Tuning a nanobody against a CheX-like protein

The target is a chemotaxis phosphatase CheX-like domain-containing protein from a Planctomycetaceae bacterium, possibly just one domain of it. The binding site is largely helical and mixes hydrophobic side chains with polar and charged ones.

Target sequence: MTATIQMPAQADVVELINDLLGLDTQAKPAQAAEICSIAEYVDGDGAAVGYMACDLASGCRLGAALTQVPAGRVDEAIKEKAIPDMLAENLGEIFNICVNLVTPEDGTRVVLGRTAHGASSPHYAELKERLDAATKVDIGMEVARYGHCTLIIAG

Starting binder, a 121-residue nanobody: QVQLVETGGGSVQAGDSLTLSCAASERTANFPIMGWYRQVPGKEREPVAALVGRGGIANYADSVEGRFTISRDNAKNTMYLRMSSLKPEDTAVYYCAARWFSDGGDINEYWGQGTQVTVSS

The site includes the target's Leu16, Asp19 and Leu20, a stretch from Leu66 to Arg73, and a helical face from Met86 to Asn100. Numbering is sequential along each chain, with no antibody scheme. Every substitution is in the binder, and each candidate is compared with the running best, initially the starting nanobody. All structures and outcomes here are computed predictions, unverified by experiment.

1. What's Pro32Phe likely to do to binding? Likely very little, so it is not carried forward. In the binder's CDR1 loop, Pro32 rests against the target's Glu93 and Ile97. The larger phenylalanine keeps those contacts and reaches target Leu20, but binder Ile107 loses touch with target Leu16. The gain and loss may cancel.

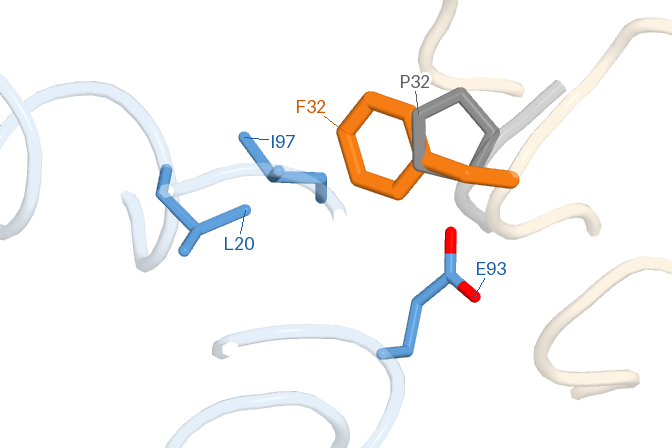
Pro32Phe, with the old side chain in gray, the new one in orange, and target Leu20, Glu93 and Ile97 in blue. In every panel, a dashed line is a polar contact in that particular model; the discussion ignores those that don't recur across predictions.

2. In the computational model, does Val52Leu tighten or loosen the complex? It loosens it greatly. The binder's Val52, in CDR2, sits against target Asn90 and Glu93, whereas the leucine variant has no reliably predicted position on the target. Leucine is also hydrophobic, so its extra length or different branching may be the trouble.

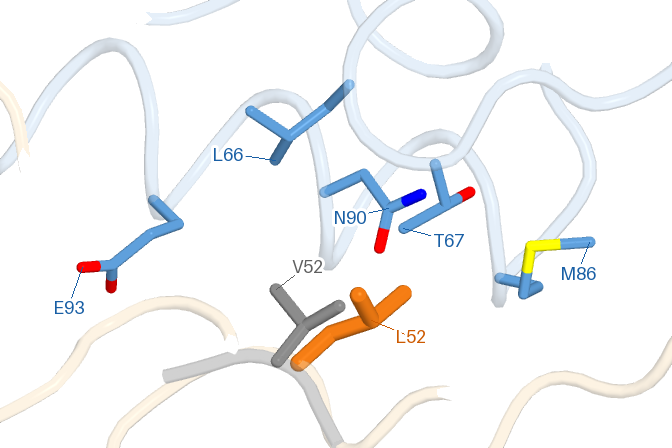
Val52Leu overlaid on the earlier pose, with target Leu66, Asn90 and Glu93.

3. Is Ile107Leu expected to enhance or reduce affinity? It is expected to reduce it sharply. The binder's Ile107, in CDR3, nestles against target Leu16, Asp19 and Leu20. With leucine, the binding arrangement becomes uncertain. These side chains are isomers, which suggests that shape matters here beyond size and greasiness.

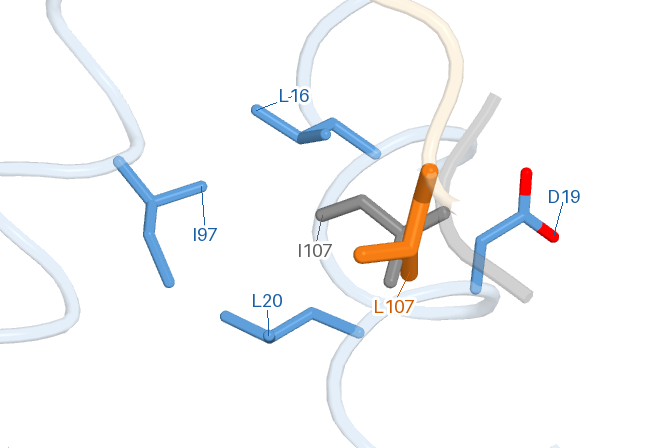
Ile107Leu beside target Leu16, Asp19, Leu20 and Ile97.

4. Should Val52Ala be avoided? Yes, predicted binding drops. Alanine offers less surface to cover target Asn90 and Glu93, though the new contacts cannot be established. Since both shrinking and lengthening this binder side chain fare badly, valine may be close to the size the space allows.

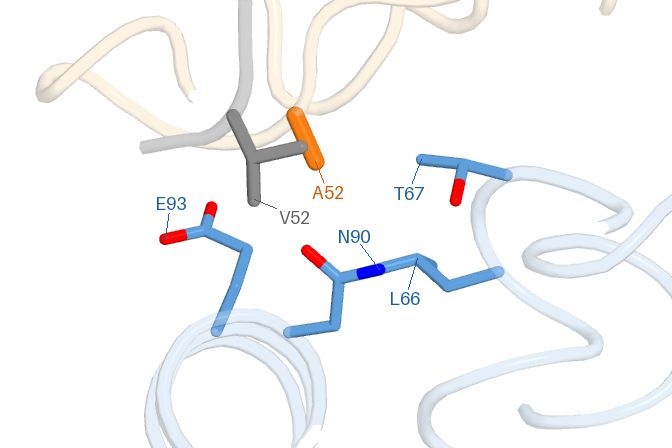
Val52Ala among target Leu66, Thr67, Asn90 and Glu93.

5. Would Val52Ser + Gly53Asn + Arg99Ile hurt the binder's grip? Yes, modelled binding is far weaker, with no dependable complex. Originally, binder Gly53 grazes target Glu93, while Arg99 in CDR3 hydrogen-bonds to the backbone of target Leu20 and Leu66. An isoleucine side chain cannot make such bonds, but losing the binder's Val52 could matter as much.

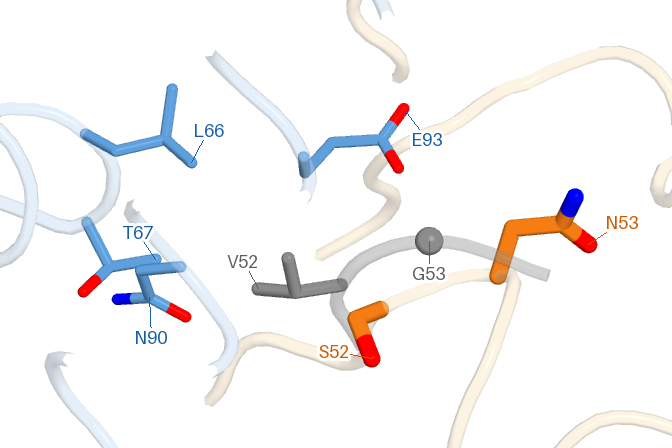
Val52Ser + Gly53Asn overlaid on the earlier pose, near target Leu66, Asn90 and Glu93.

6. What's Asp106Tyr likely to do to binding? Likely diminish it. The binder's Asp106, in CDR3, lies near the target's similarly charged Glu15 and Asp19, so removing its charge looks attractive. Yet the tyrosine variant cannot be placed with confidence, and the contacts do not explain why.

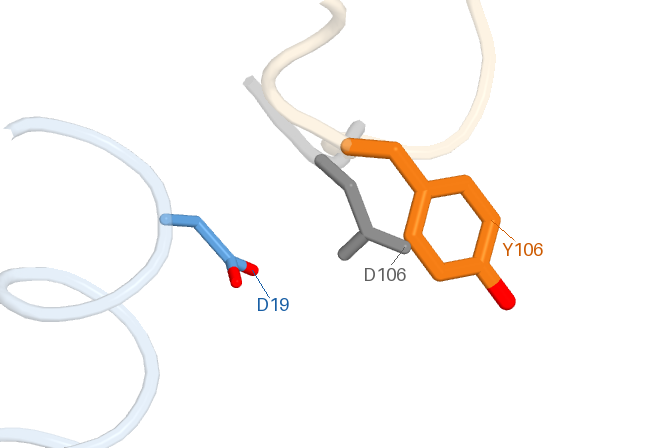
Asp106Tyr next to target Asp19.

7. Does Val52Met + Arg54Gln + Asp106Glu tighten or loosen the modelled complex? It loosens it severely, leaving the interface unresolved. The binder gets a longer side chain against target Asn90 and Glu93, loses a positive charge that brushes Glu93, and stays negative near target Asp19. Crowding at binder position 52 is plausible, but that substitution is not isolated.

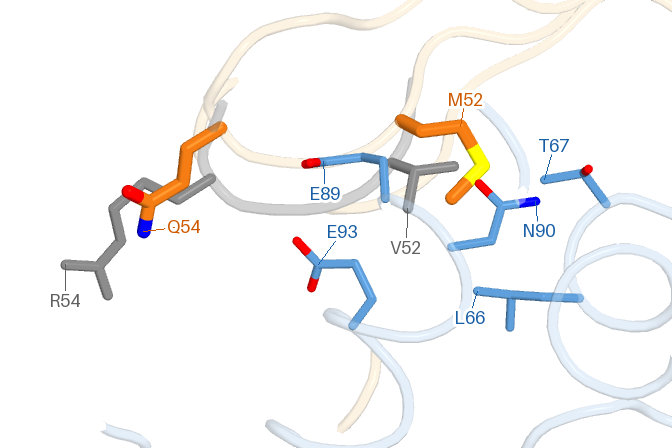
Val52Met + Arg54Gln with target Glu89, Asn90 and Glu93.

8. Is Ile33Lys expected to raise or lower affinity? It is expected to lower it greatly. The binder's Ile33, in CDR1, makes a hydrophobic contact with target Leu66. The lysine variant yields no trustworthy arrangement, perhaps because a charge beside leucine gives up water without gaining a partner.

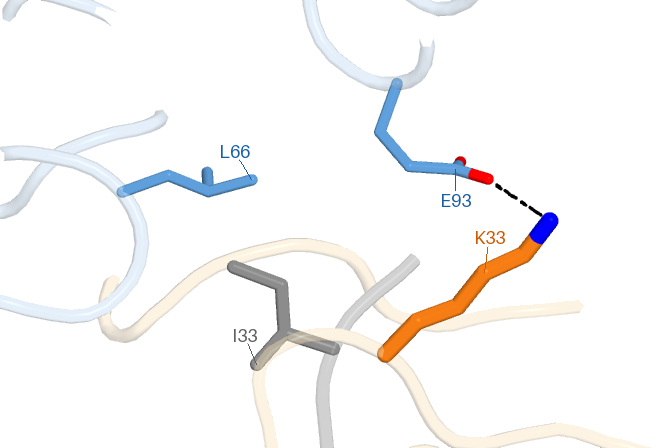
Ile33Lys near target Leu66 and Glu93.

9. Should Ile33Leu + Asn59Trp + Ile107Met be avoided? Yes, predicted binding falls steeply, and the new contacts are unclear. The binder's Asn59, in CDR2, hydrogen-bonds to target Thr67 and Asn90 and leans on Met86. Bulky tryptophan is unlikely to reproduce that small amide's geometry, although altered packing against target Leu66 and Leu20 could also contribute.

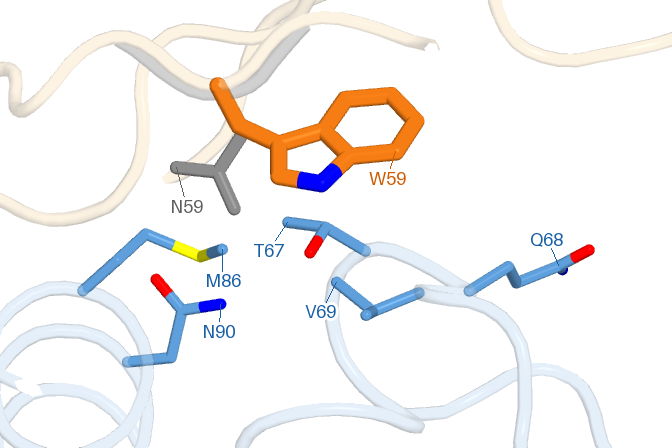
Asn59Trp overlaid on the earlier pose, with target Thr67, Met86 and Asn90.

10. Would Val52Leu + Gly53Leu + Ile107Thr hurt the binder's grip? Yes, it is predicted to weaken it badly, and no clear docking emerges. Val52Leu is already damaging alone. In addition, leucine adds bulk where glycine skims target Glu93, and threonine brings a polar hydroxyl to the position facing target Leu16 and Leu20.

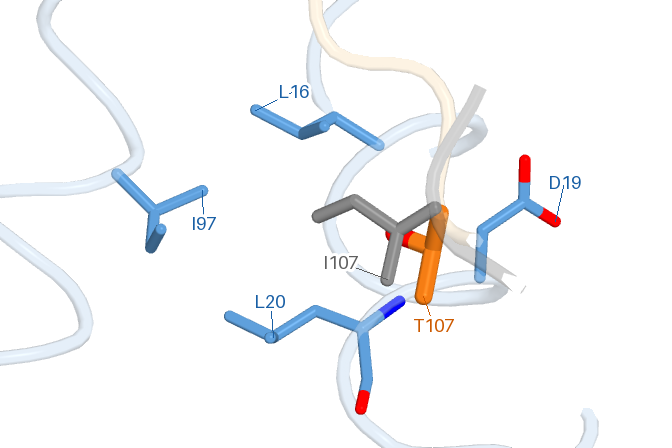
Ile107Thr overlaid on the earlier pose, beside target Leu16, Asp19 and Leu20.

11. What's Ala50Asp + Gly53Asp + Arg54Gly + Phe101Leu likely to do to binding? Likely diminish it greatly. The binder's CDR2 becomes more negative near target Thr67 and Glu93, and the glutamate could repel it. CDR3 also loses the ring lying against target Ile97 and Asn100. With no reliable structure for the variant, the cause stays open.

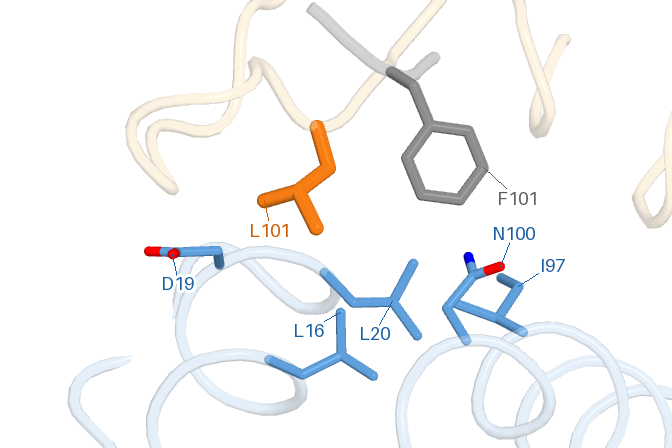
Phe101Leu with target Leu20, Ile97 and Asn100.

12. In the model, does Pro32Ala + Ile33His + Gly53Tyr + Arg99Val tighten or loosen the complex? It loosens it drastically, and the binder's placement is doubtful. Valine cannot replace arginine's hydrogen bonds to the target backbone. Less packing on target Ile97, more polarity beside Leu66 and a large ring near Glu93 may add to the cost.

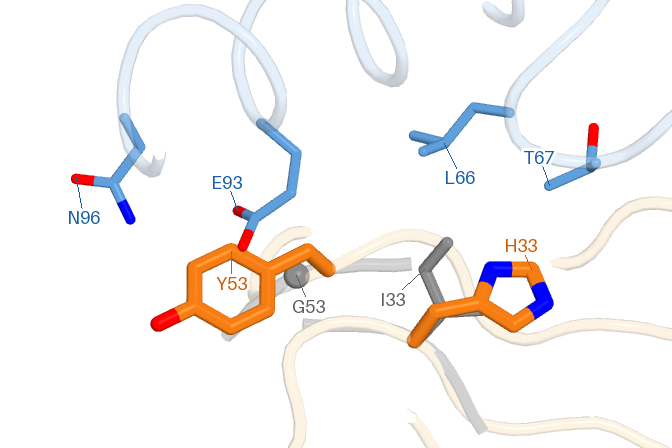
Gly53Tyr + Ile33His overlaid on the earlier pose, near target Leu66, Thr67 and Glu93.

13. Is Pro32Tyr + Ala50Gly + Arg99Leu + Phe101Trp expected to enhance or reduce affinity? A large reduction is expected, without a well-defined interface. Binder positions 32 and 101 both meet target Ile97, so enlarging them together may crowd it. The candidate also gives up arginine's hydrogen bonding and a methyl group that lightly meets target Thr67.

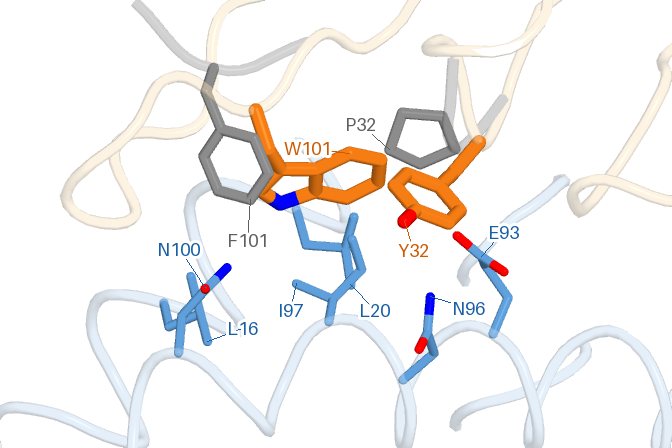
Pro32Tyr + Phe101Trp overlaid on the earlier pose, with target Leu20, Glu93, Ile97 and Asn100.

14. Should Pro32Phe + Ile33Leu + Ile57Thr + Arg99Lys be avoided? No, it boosts predicted binding and becomes the running best. In CDR2, Thr57 adds a hydrogen bond to target Glu89, where isoleucine only packs. Binder Lys99 remains a donor to the target backbone, now at Leu20 and Leu21 instead of Leu20 and Leu66. Binder Phe32 covers target Leu20 and Ile97, while binder Leu33 only brushes target Leu66 and Thr67, and binder Ile107 leaves target Leu16. A hydroxyl suits glutamate and may explain the gain, but only Pro32Phe has been tried alone, with little effect.

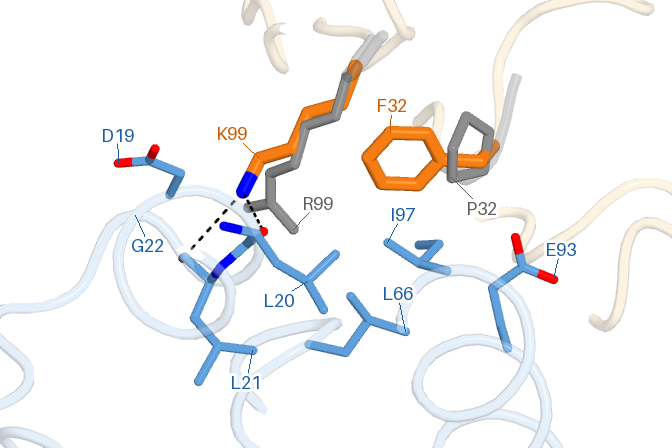
Arg99Lys + Pro32Phe with target Leu20, Leu21, Leu66 and Ile97.

15. Would Leu33Ala + Thr57Trp + Asn59Ser hurt the binder's grip? Yes, computed binding is much weaker, and no convincing complex forms. Tryptophan removes the hydroxyl that bonds to target Glu89, serine may be too short to bridge target Thr67 and Asn90, and alanine offers less to target Leu66. Any of these could contribute.

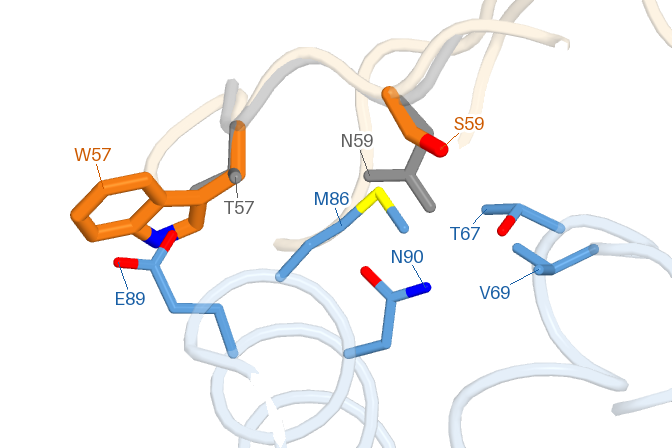
Asn59Ser + Thr57Trp overlaid on the earlier pose, with target Thr67, Glu89 and Asn90.

16. What's Phe101Val likely to do to binding? Likely enhance it, and it joins the running best. Valine keeps phenylalanine's contact with target Ile97, and binder Ile107 regains target Leu16, although binder Pro47 and Ala50 lose their contacts with target Gln68 and Thr67. A compact hydrophobic residue may let CDR3 settle more comfortably.

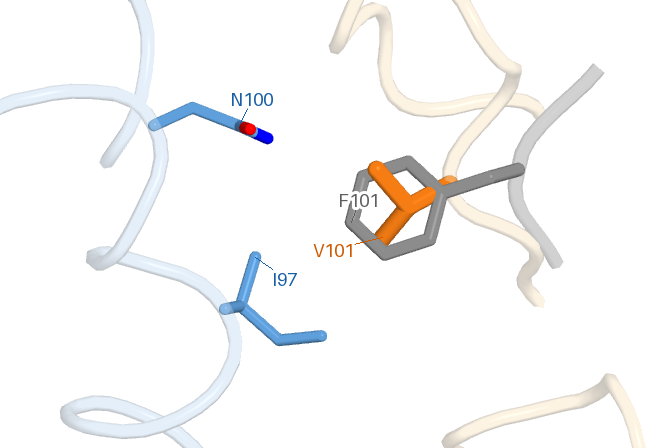
Phe101Val beside target Ile97 and Asn100.

17. Does Ile107Lys tighten or loosen the modelled complex? It loosens it greatly. Lysine still touches target Asp19, with no salt bridge predicted, but loses target Leu16 and Leu20. Closer contact between binder Leu33 and target Leu66 does not compensate. Covering those lost leucines seems to matter more than approaching the neighboring acid with a positive charge.

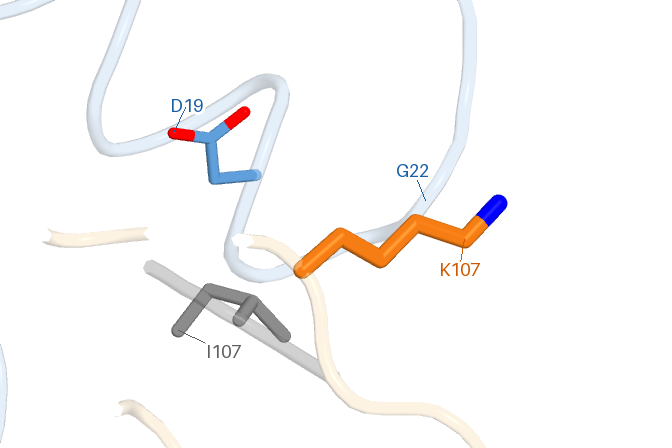
Ile107Lys with target Asp19 and Gly22, the earlier binder overlaid on the new pose.

18. Is Ala29Ser + Arg54Glu + Ala58Pro expected to enhance or reduce affinity? It is expected to enhance it, and all three substitutions are kept. Binder Arg54 only grazes target Glu93, and neither Ser29 in CDR1 nor Glu54 and Pro58 in CDR2 holds a steady target contact. The gains lie elsewhere: binder Ala50 meets target Thr67, binder Val52 reaches target Leu66, and the backbone of binder Thr57 hydrogen-bonds to target Glu89. Proline may stiffen CDR2 in a useful shape, though the individual effects cannot be separated.

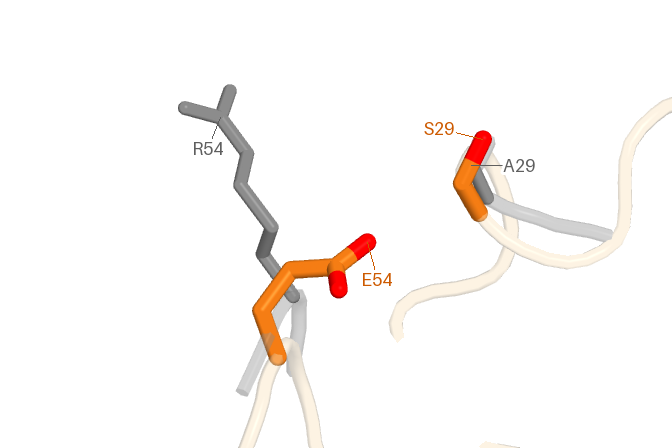
Arg54Glu + Ala29Ser, with no target residue close enough to draw.

The overall best is candidate 18, which is predicted to bind far better than the starting nanobody and has a confidently modelled interface. It carries Ala29Ser + Pro32Phe + Ile33Leu + Arg54Glu + Ile57Thr + Ala58Pro + Arg99Lys + Phe101Val.

Final sequence: QVQLVETGGGSVQAGDSLTLSCAASERTSNFFLMGWYRQVPGKEREPVAALVGEGGTPNYADSVEGRFTISRDNAKNTMYLRMSSLKPEDTAVYYCAAKWVSDGGDINEYWGQGTQVTVSS

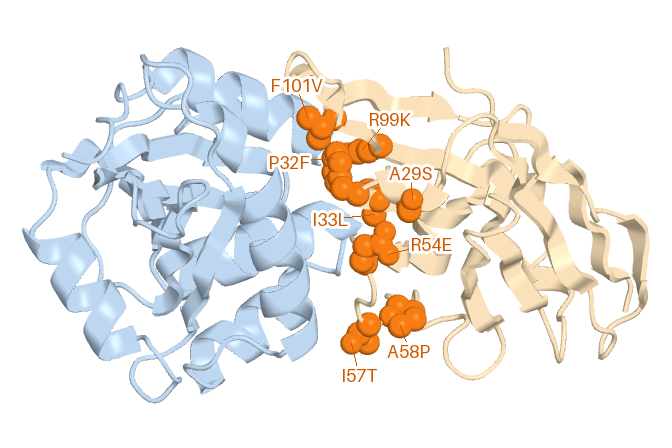
The whole final complex, with the target in pale blue, the binder in pale orange and side chains that differ from the start as orange spheres.

For this target, the predictions favor hydrophobic side chains of particular shapes. The binder's Ile107 covers target Leu16, Asp19 and Leu20, and its Val52 fits against target Leu66, Asn90 and Glu93. Every candidate replacing either fares worse. At binder position 101, compact valine beats phenylalanine against target Ile97, at least when binder Phe32 supplies a ring nearby.

They also favor specific polar partners on the binder: a small hydroxyl at 57 for target Glu89, asparagine at 59 for target Thr67 and Asn90, and a long, positively charged donor at 99 for the target backbone around Leu20. In the binder's framework, Asp62 forms a salt bridge with target Arg73 and Pro47 rests on target Gln68, though neither is varied here.

The models argue against resizing binder Val52, swapping Ile107 even for leucine, placing lysine at 33 or 107, or putting tyrosine at 106. Replacing binder Gly53 or Asn59, or making position 99 hydrophobic, also looks risky, but that evidence comes only from combined substitutions. With the main contacts preserved, loop positions that do not touch the target are worth exploring too.